Designing a minibinder against a lysine-2,3-aminomutase C-terminal domain

A surface that mixes hydrophobic side chains, arginines and exposed backbone poses a chemical problem: a binder must cover the nonpolar parts without burying polar groups that have no partner. The target here, a bacterial lysine-2,3-aminomutase C-terminal domain-containing protein, offered such a site, built from strands, helices and loops. All structures and binding effects described here were predicted by computation, not measured.

Target sequence: MPAVLPMRITDRLVAILKAHHPLYINTHFNHPLEITQEASMACMKLADAGIPLGCQTVLLKGVNDNAETMKRLMRALLRIRVKPYYLFQADLTRGTDHFRTTTATGIAIMRSLYGHISGMAVPTFALDAPGGKGKIPLTPQYIMEKGKNLVFENYQGAVCTYPEAGEGF

Starting minibinder, 67 residues: MLNTIEFYDKKGKLWKIPAKAVGGEYTPLDRESEDALEELIDVAKNSDDDEEVERAYMRLMRVVEKQ

Predicted starting complex, target first:
Amino acid sequence: MPAVLPMRITDRLVAILKAHHPLYINTHFNHPLEITQEASMACMKLADAGIPLGCQTVLLKGVNDNAETMKRLMRALLRIRVKPYYLFQADLTRGTDHFRTTTATGIAIMRSLYGHISGMAVPTFALDAPGGKGKIPLTPQYIMEKGKNLVFENYQGAVCTYPEAGEGF
Amino acid sequence: MLNTIEFYDKKGKLWKIPAKAVGGEYTPLDRESEDALEELIDVAKNSDDDEEVERAYMRLMRVVEKQ
Repeated sequence: MPAVLPMRITDRLVAILKAHHPLYINTHFNHPLEITQEASMACMKLADAGIPLGCQTVLLKGVNDNAETMKRLMRALLRIRVKPYYLFQADLTRGTDHFRTTTATGIAIMRSLYGHISGMAVPTFALDAPGGKGKIPLTPQYIMEKGKNLVFENYQGAVCTYPEAGEGF
Repeated sequence: MLNTIEFYDKKGKLWKIPAKAVGGEYTPLDRESEDALEELIDVAKNSDDDEEVERAYMRLMRVVEKQ
């Protein structure tokens, strides 16, 4: 994955973007160490102009493939006014195999986020289906049973129920 | 790192302009590139003429590449 230096944001660029709402800026940050003072200032300058920023992160073995690093990243993004919106399983392109985790690793990381940090900081974990067939969410399963009652676990592992509204599946 | 500027044009098509095209790596956009970016965004949001939009896009790509 190409790593680039933070863009040097001119006042003219900000003025151009601000004049053409709605528009959005996508960012890439894969590790808290990439959120330098320069990157923070650039993101905040754009956010001060009312430009929403989101982040796509890639799950990378040996870089961010653990709960602690990922929590730090997601919280740090919120502090610089960047909404984490995707965490991607590494795709099958040549040259990325040694960074690829199991999808189970990603699901375990997602379980460490849901209910444990702000929902604003929680991205969608997704896989680009091979052959360009879409971004497919790989969501942790909390539902244990569906029927007259929905039976599920909460983020602490407690078994919970919710009565369905009288309609079959 | 900044990756793309994203917006919907007049016909509802999603545009993703890469950071390279907007000076996103090492140097800020020069004035000619800023002008081309401004034109593209304005034309894409306000014109029904697909050829006008394509010309603005091609202009932006040319001037950024020269920078």

In the starting model, the binder's first strand paired with the target backbone at Tyr24 and Asn26, while its first helix faced target Arg12, Ile16 and His20. Each variant was made from, and compared with, the best design so far, called the working design. Substitutions always refer to the binder, and target residues are identified as such.

Variant 1. Glu25→Asp shortened a loop residue that rested on target Val4, and Glu38→Pro replaced a helix residue that formed a salt bridge with target Arg12 and touched Ile16. One would expect this variant to bind much more weakly than the working design. Asp25 had no stable partner, and Pro38 kept only the contact with target Ile16. Proline lacks both a charge and a backbone NH, so it may have cost helix stability as well as the salt bridge.

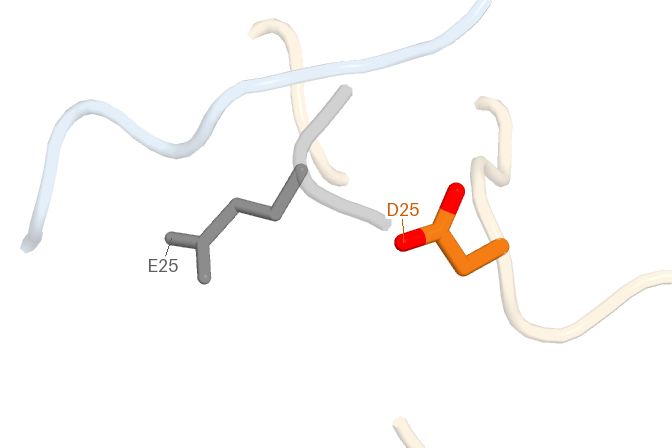
Glu25→Asp, with the old binder laid onto the new pose and no target residue near enough to draw; close-ups show old side chains in gray, new ones in orange and target residues in blue. Throughout, dashed lines are the polar contacts of just the one model drawn; only those that persist from model to model count as bonds in the text.

Variant 2. Met1→Phe, Phe7→Tyr and Asp35→Tyr changed residues that had, respectively, touched target Val4 and His28, leaned on target Leu23, and paired with target Arg12. Together they severely impaired predicted binding. The complex could not be modelled reliably, so any explanation is tentative, but a hydroxyl beside a leucine and a ring in place of a carboxylate were both plausible liabilities.

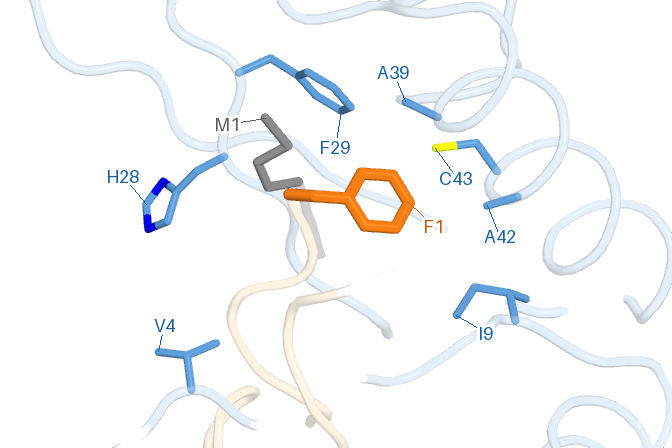
Met1→Phe, with target Val4, His28, Phe29, Ala39 and Cys43 among the residues drawn.

Variant 3. Pro28→Val, Arg31→Pro and Leu37→Trp all fell in the first helix. Pro28 had lain against target Arg8 and Thr10, Arg31 against target Arg12, and Leu37 had only grazed target Leu13. With these substitutions, the binder was expected to bind far less tightly. No dependable placement emerged. Moving proline deeper into the helix, or adding a bulky indole, could have distorted this face.

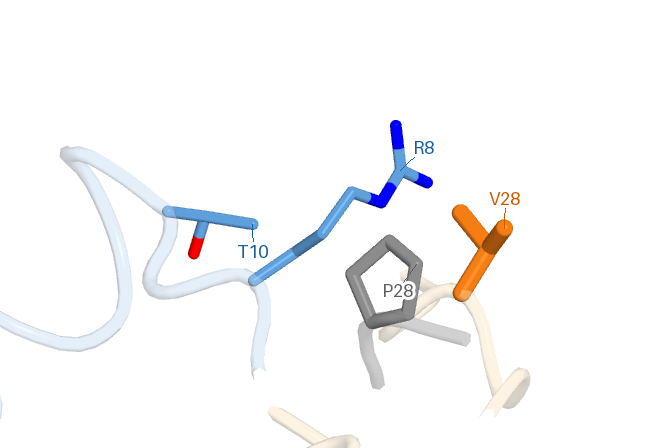
Pro28→Val, shown with target Arg8 and Thr10.

Variant 4. Ile5→Lys and Glu6→Lys altered the first strand, where Ile5 touched target Leu17 and the backbone of Glu6 bonded to target Tyr24. Predicted affinity dropped steeply, and the binding arrangement became uncertain. Burying a lysine against leucine would be costly, although the neighbouring charge reversal may also have contributed.

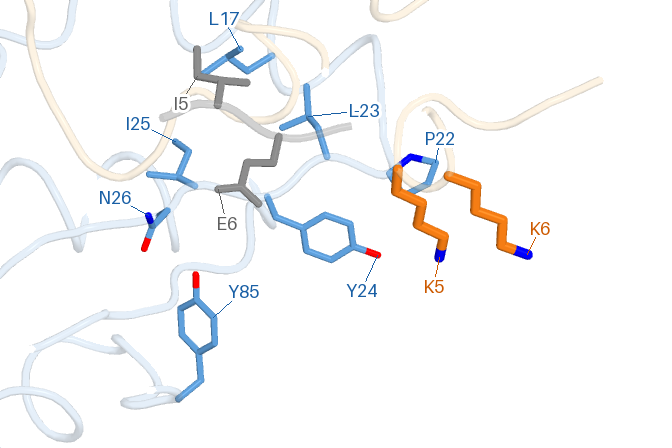
Ile5→Lys and Glu6→Lys, laid onto the earlier design's pose near target Leu17, Leu23, Tyr24 and Asn26.

Variant 5. Met1→Arg replaced the terminal residue beside target Val4 and His28, and Lys45→Arg replaced one that lay on target His20 and hydrogen-bonded to the backbone of His20 and Pro22. One would expect much weaker binding from this pair. The binder shifted, and Arg45 added a bond to the backbone of target His21, while Arg1 scarcely reached target His28. Lost nonpolar contact at the terminus may have outweighed the extra hydrogen bonding.

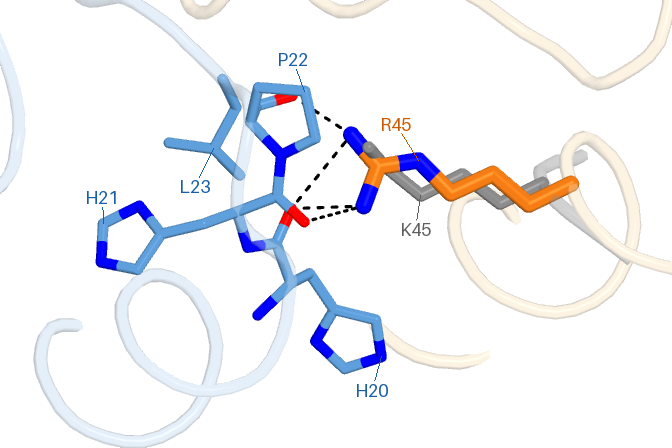
Lys45→Arg, beside target His20, His21, Pro22 and Leu23.

Variant 6. Glu25→Asp, Asp35→Ala and Ile41→Ser trimmed side chains that had met target Val4, Arg12 and His20, respectively. Introduced into the working design, they greatly weakened modelled binding. No trustworthy complex remained to inspect; giving up a salt bridge and nonpolar surface together was a possible cause.

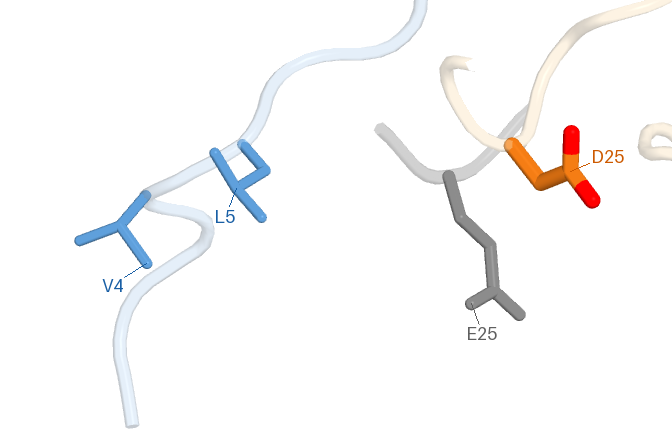
Glu25→Asp, shown with target Val4 and Leu5.

Variant 7. Ile41→Met and Lys45→Met changed two residues lying on target His20, with Lys45 also bonding to the target backbone. With both methionines, the binder was expected to bind more tightly, and this variant became the working design. Met41 reached target Leu23 as well as His20, while Met45 stayed on His20 without the hydrogen bonds. The binder shifted, bringing its Met1 onto target Ala39 and its Glu6 into a hydrogen bond with target Asn26. Flexible nonpolar chains probably fitted this patch well, though their separate contributions were unknown.

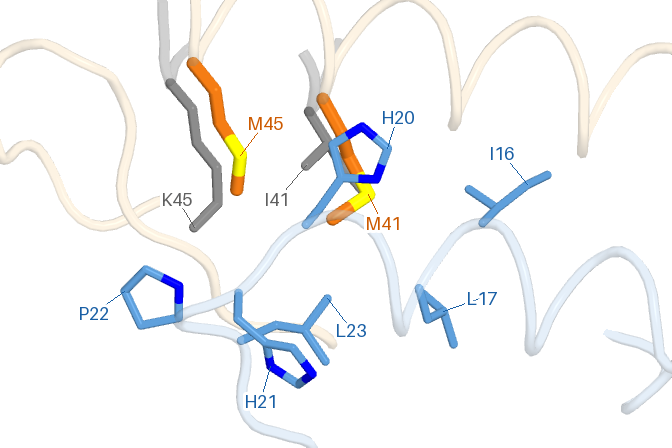
Ile41→Met and Lys45→Met, with target Ile16, Leu17, His20 and Leu23 among the residues drawn.

Variant 8. Glu6→Asp, Tyr8→His and Glu25→Ala came next. Glu6 had hydrogen-bonded to target Tyr24 and Asn26, Tyr8 had bonded to and covered target Pro22, and the backbone of Glu25 had bonded to target Arg8. Computed affinity fell sharply, leaving no credible docked structure. Aspartate has less reach than glutamate and favors strands less, which might have disturbed the pairing.

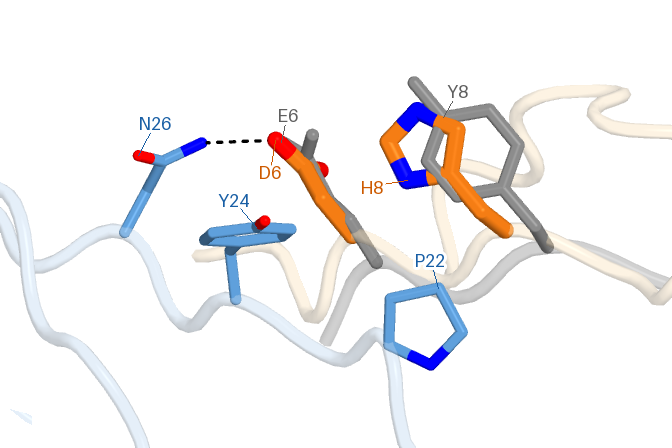
Glu6→Asp and Tyr8→His, shown with target Pro22, Tyr24 and Asn26.

Variant 9. Tyr8→His again changed the residue on target Pro22, now alongside Glu38→Trp at the position contacting target Arg12 and Ile16. One would expect the variant to bind far more weakly than the working design. Its position on the target was unresolved. Tryptophan could not have kept the salt bridge, but the histidine could not be cleared of blame.

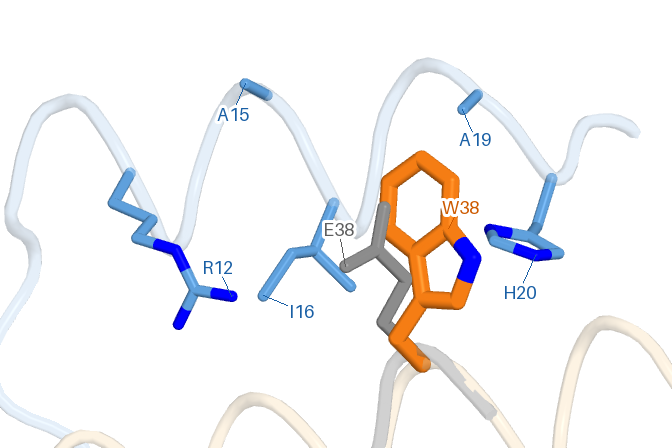
Glu38→Trp, near target Arg12, Ala15, Ile16, Ala19 and His20.

Variant 10. Pro18→Gln altered a second-strand residue that touched target Val4 and paired with the backbone of Leu5, and Met45→Ser shortened the chain on target His20. The pair impaired predicted binding. Gln18 kept its backbone bond but left target Val4, and Ser45 hardly met target His20. Binder Lys20 and Val22 also lost their backbone bonds to target Met7, suggesting both thinner nonpolar coverage and looser strand pairing.

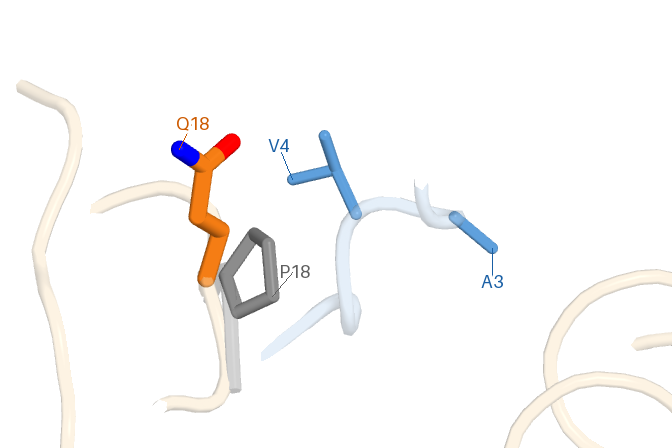
Pro18→Gln, shown with target Ala3 and Val4.

Variant 11. Ile5→Ala cut back a side chain nestled among target Met7, Leu17 and Leu23, while Asp30→Asn neutralized a salt-bridge partner of target Arg8. With these changes, the binder was expected to bind much less tightly. It shifted, Ala5 only brushed the target strand, and Asn30 found no lasting contact. An underfilled hydrophobic patch and a lost charge pair were both likely costs.

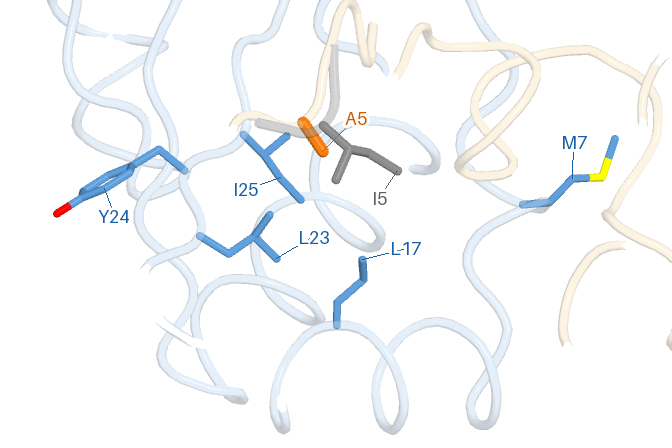
Ile5→Ala, among target Met7, Leu17, Leu23, Tyr24 and Ile25.

Variant 12. Glu6→Arg replaced the residue bonded to target Tyr24 and Asn26, and Ala19→Asp the one touching target Met7. Modelled affinity declined greatly. Arg6 kept the backbone bond to target Tyr24 but merely lay against Asn26. Asp19 left target Met7, and binder Lys20 and Val22 lost their bonds to it. A carboxylate in this nonpolar setting may have pushed the second strand away.

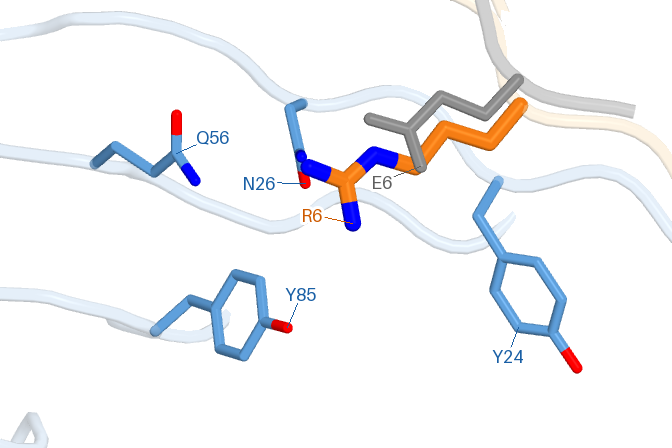
Glu6→Arg, shown with target Tyr24, Asn26, Gln56 and Tyr85.

Variant 13. Ser33→Tyr, Glu38→Ala and Val64→Leu were combined. Ser33 had skimmed target Leu5, Glu38 had engaged target Arg12 and Ile16, and Val64, in the second helix, had covered target Ala3, Val4 and Leu5. One would expect far weaker binding. Neither Tyr33 nor Leu64 held a steady contact, and Ala38 retained only target Ile16. The larger side chains apparently fitted poorly around the target's N-terminal segment, compounding the missing salt bridge.

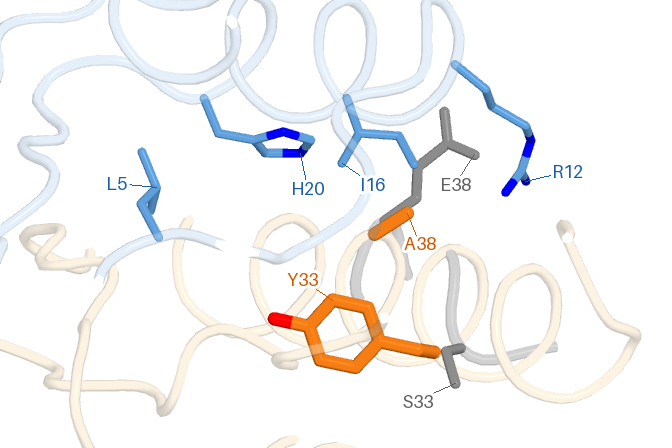
Glu38→Ala and Ser33→Tyr, with target Leu5, Arg12, Ile16 and His20.

Variant 14. Glu6→Asp shortened the partner of target Asn26, Glu34→Lys reversed a charge engaged with target Thr10 and Arg12, and Met45→Phe put a ring where methionine had met target His20. The combination strongly impaired computed binding, and no convincing complex formed in the model. Repulsion between Lys34 and target Arg12 was one reasonable suspect.

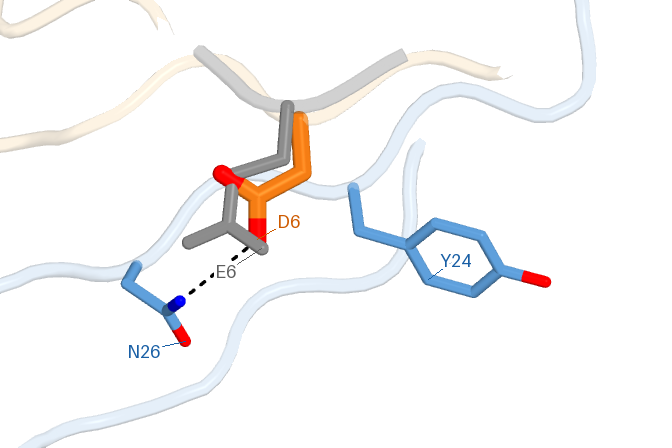
Glu6→Asp, beside target Tyr24 and Asn26.

Variant 15. Asn3→Met, Lys20→Arg and Ala21→Val involved both strands. Asn3 had paired with the backbone of target Asn26, Lys20 with that of target Leu5 and Met7, and Ala21 had made glancing contact with target Met7. With this set, the binder was expected to bind more tightly, and it became the working design, retaining Met41 and Met45. Met3 gave up the backbone bond but settled on target Ile25, Val21 reached target Ile9, and Arg20 preserved the pairing. Binder Leu2 and Thr4 gained contacts with target His28. Added hydrophobic burial probably helped, though no substitution was tested alone.

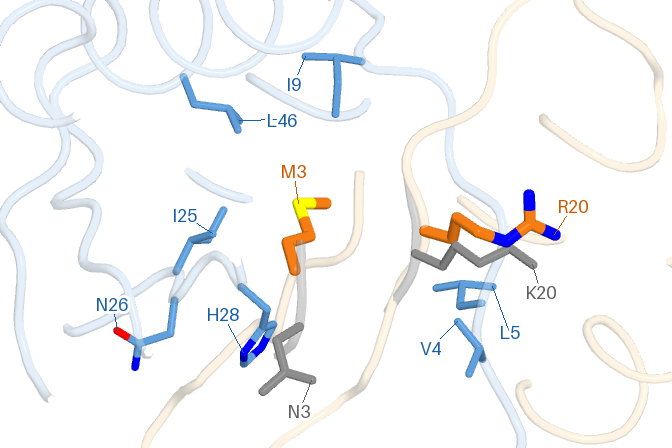
Asn3→Met and Lys20→Arg, with target Leu5, Ile9, Ile25, Asn26 and His28 among the residues drawn.

Variant 16. Phe7→Leu, Tyr8→Lys and Glu25→Gln changed residues that had, respectively, rested on target Leu23, lightly touched target Pro22 and Tyr24, and bonded through the backbone to target Arg8. Predicted affinity moved downward. Lys8 bonded to and lay against target Pro22, and Gln25 kept its bond, but Leu7 made only marginal contact. Losing the broad phenyl ring was the most evident likely cost.

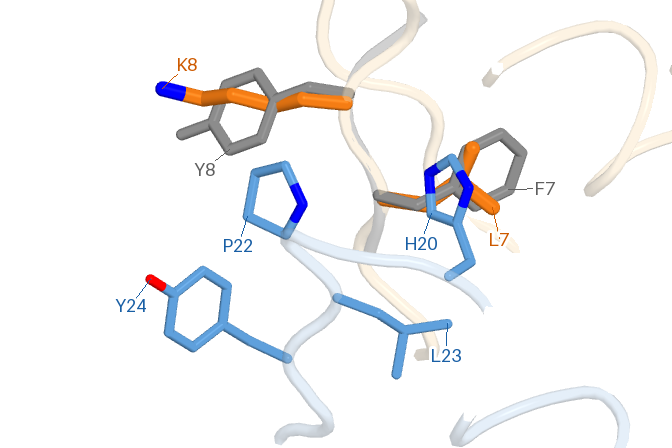
Phe7→Leu and Tyr8→Lys, near target His20, Pro22, Leu23 and Tyr24.

Variant 17. Met1→Ser shortened a side chain now lodged against target Phe29, Ala39 and Cys43. It came with Glu25→Asp, at the contact with target Arg8, and Glu34→Lys, at the contact with target Thr10 and Arg12. One would expect this variant to bind much more weakly. Ser1 and Asp25 were barely in contact, and Lys34 lay against target Arg12 and Ile16 without the former salt bridge or hydrogen bond. Hydrophobic and polar losses probably added together.

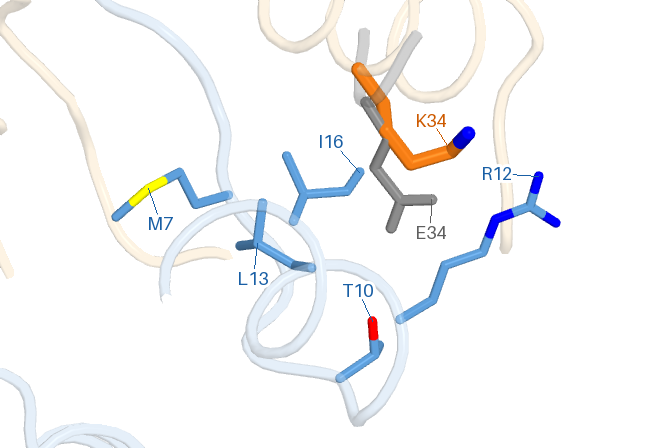
Glu34→Lys, with target Met7, Thr10, Arg12, Leu13 and Ile16.

Variant 18. Arg31→His replaced a positive charge pressed close to target Arg12, and Asp35→Ser replaced a salt-bridge partner of that same arginine. The pair left predicted binding essentially unaltered, so the working design was kept. His31 still touched target Arg12 and bonded to it through the backbone, while Ser35 formed a hydrogen bond with it. Relief of repulsion may have offset the lost attraction.

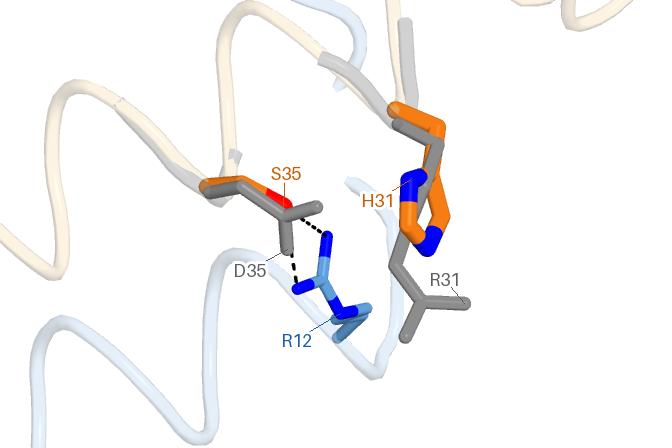
Arg31→His and Asp35→Ser, shown with target Arg12.

Variant 19. Thr4→Val removed a hydroxyl from a residue bonded to target Asn26 and His28, and Met41→Trp enlarged the side chain on target Ile16, Leu17 and His20. With these, the binder was expected to bind far less tightly. Val4 kept the backbone bond to target Asn26 but lost the bond to His28, while Trp41 exchanged target Ile16 for Leu23. The missing hydrogen bond or the rigid indole could have been responsible; the contacts alone did not account for so large an effect.

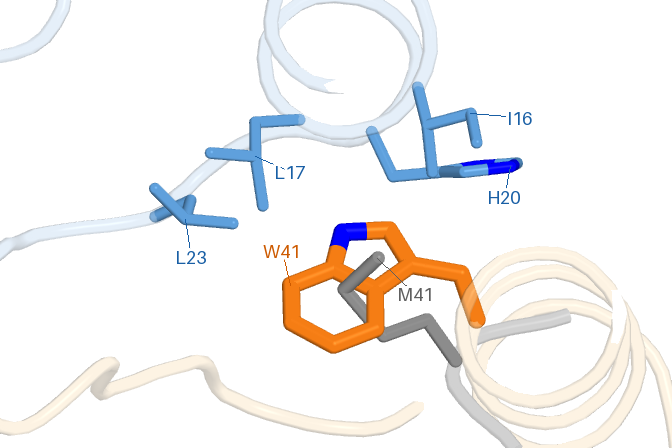
Met41→Trp, among target Ile16, Leu17, His20 and Leu23.

The best design overall was variant 15, carrying Asn3→Met, Lys20→Arg, Ala21→Val, Ile41→Met and Lys45→Met. It was predicted to bind far more tightly than the starting design, with a confidently modelled interface.

Final sequence: MLMTIEFYDKKGKLWKIPARVVGGEYTPLDRESEDALEELMDVAMNSDDDEEVERAYMRLMRVVEKQ

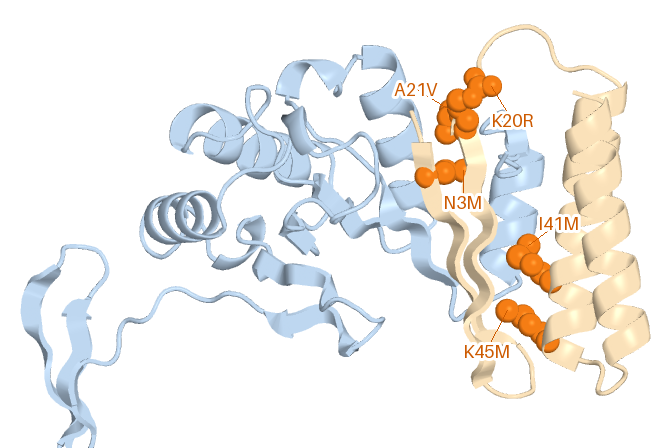
The whole final complex, with the target in pale blue, the binder in pale orange and side chains that differ from the start as orange spheres.

Because every variant combined substitutions, preferences at single positions remained inferences. The predictions favored a binder that paired its first strand with the target backbone from Tyr24 to His28, and its second strand and adjoining loop with target Leu5 and Met7. Around that framework they favored nonpolar side chains: binder Met1 against target Phe29, Ala39 and Cys43, Met3 on target Ile25, Ile5 and Phe7 on target Leu17 and Leu23, Val21 on target Ile9, and Val64 on target Ala3 and Leu5. Flexible methionines at binder positions 41 and 45 suited the patch around target His20.

Among polar contacts, the predictions favored binder Thr4 and Glu6 as hydrogen-bond partners for target His28 and Asn26, Asp30 opposite target Arg8, and Glu34 and Glu38 opposite target Arg12. Binder positions 31 and 35 tolerated a joint change to smaller or neutral polar residues. The predictions argued against shrinking or charging the nonpolar anchors, removing the acids at positions 30, 34 and 38, placing proline within the first helix, and forcing large aromatic rings onto its binding face.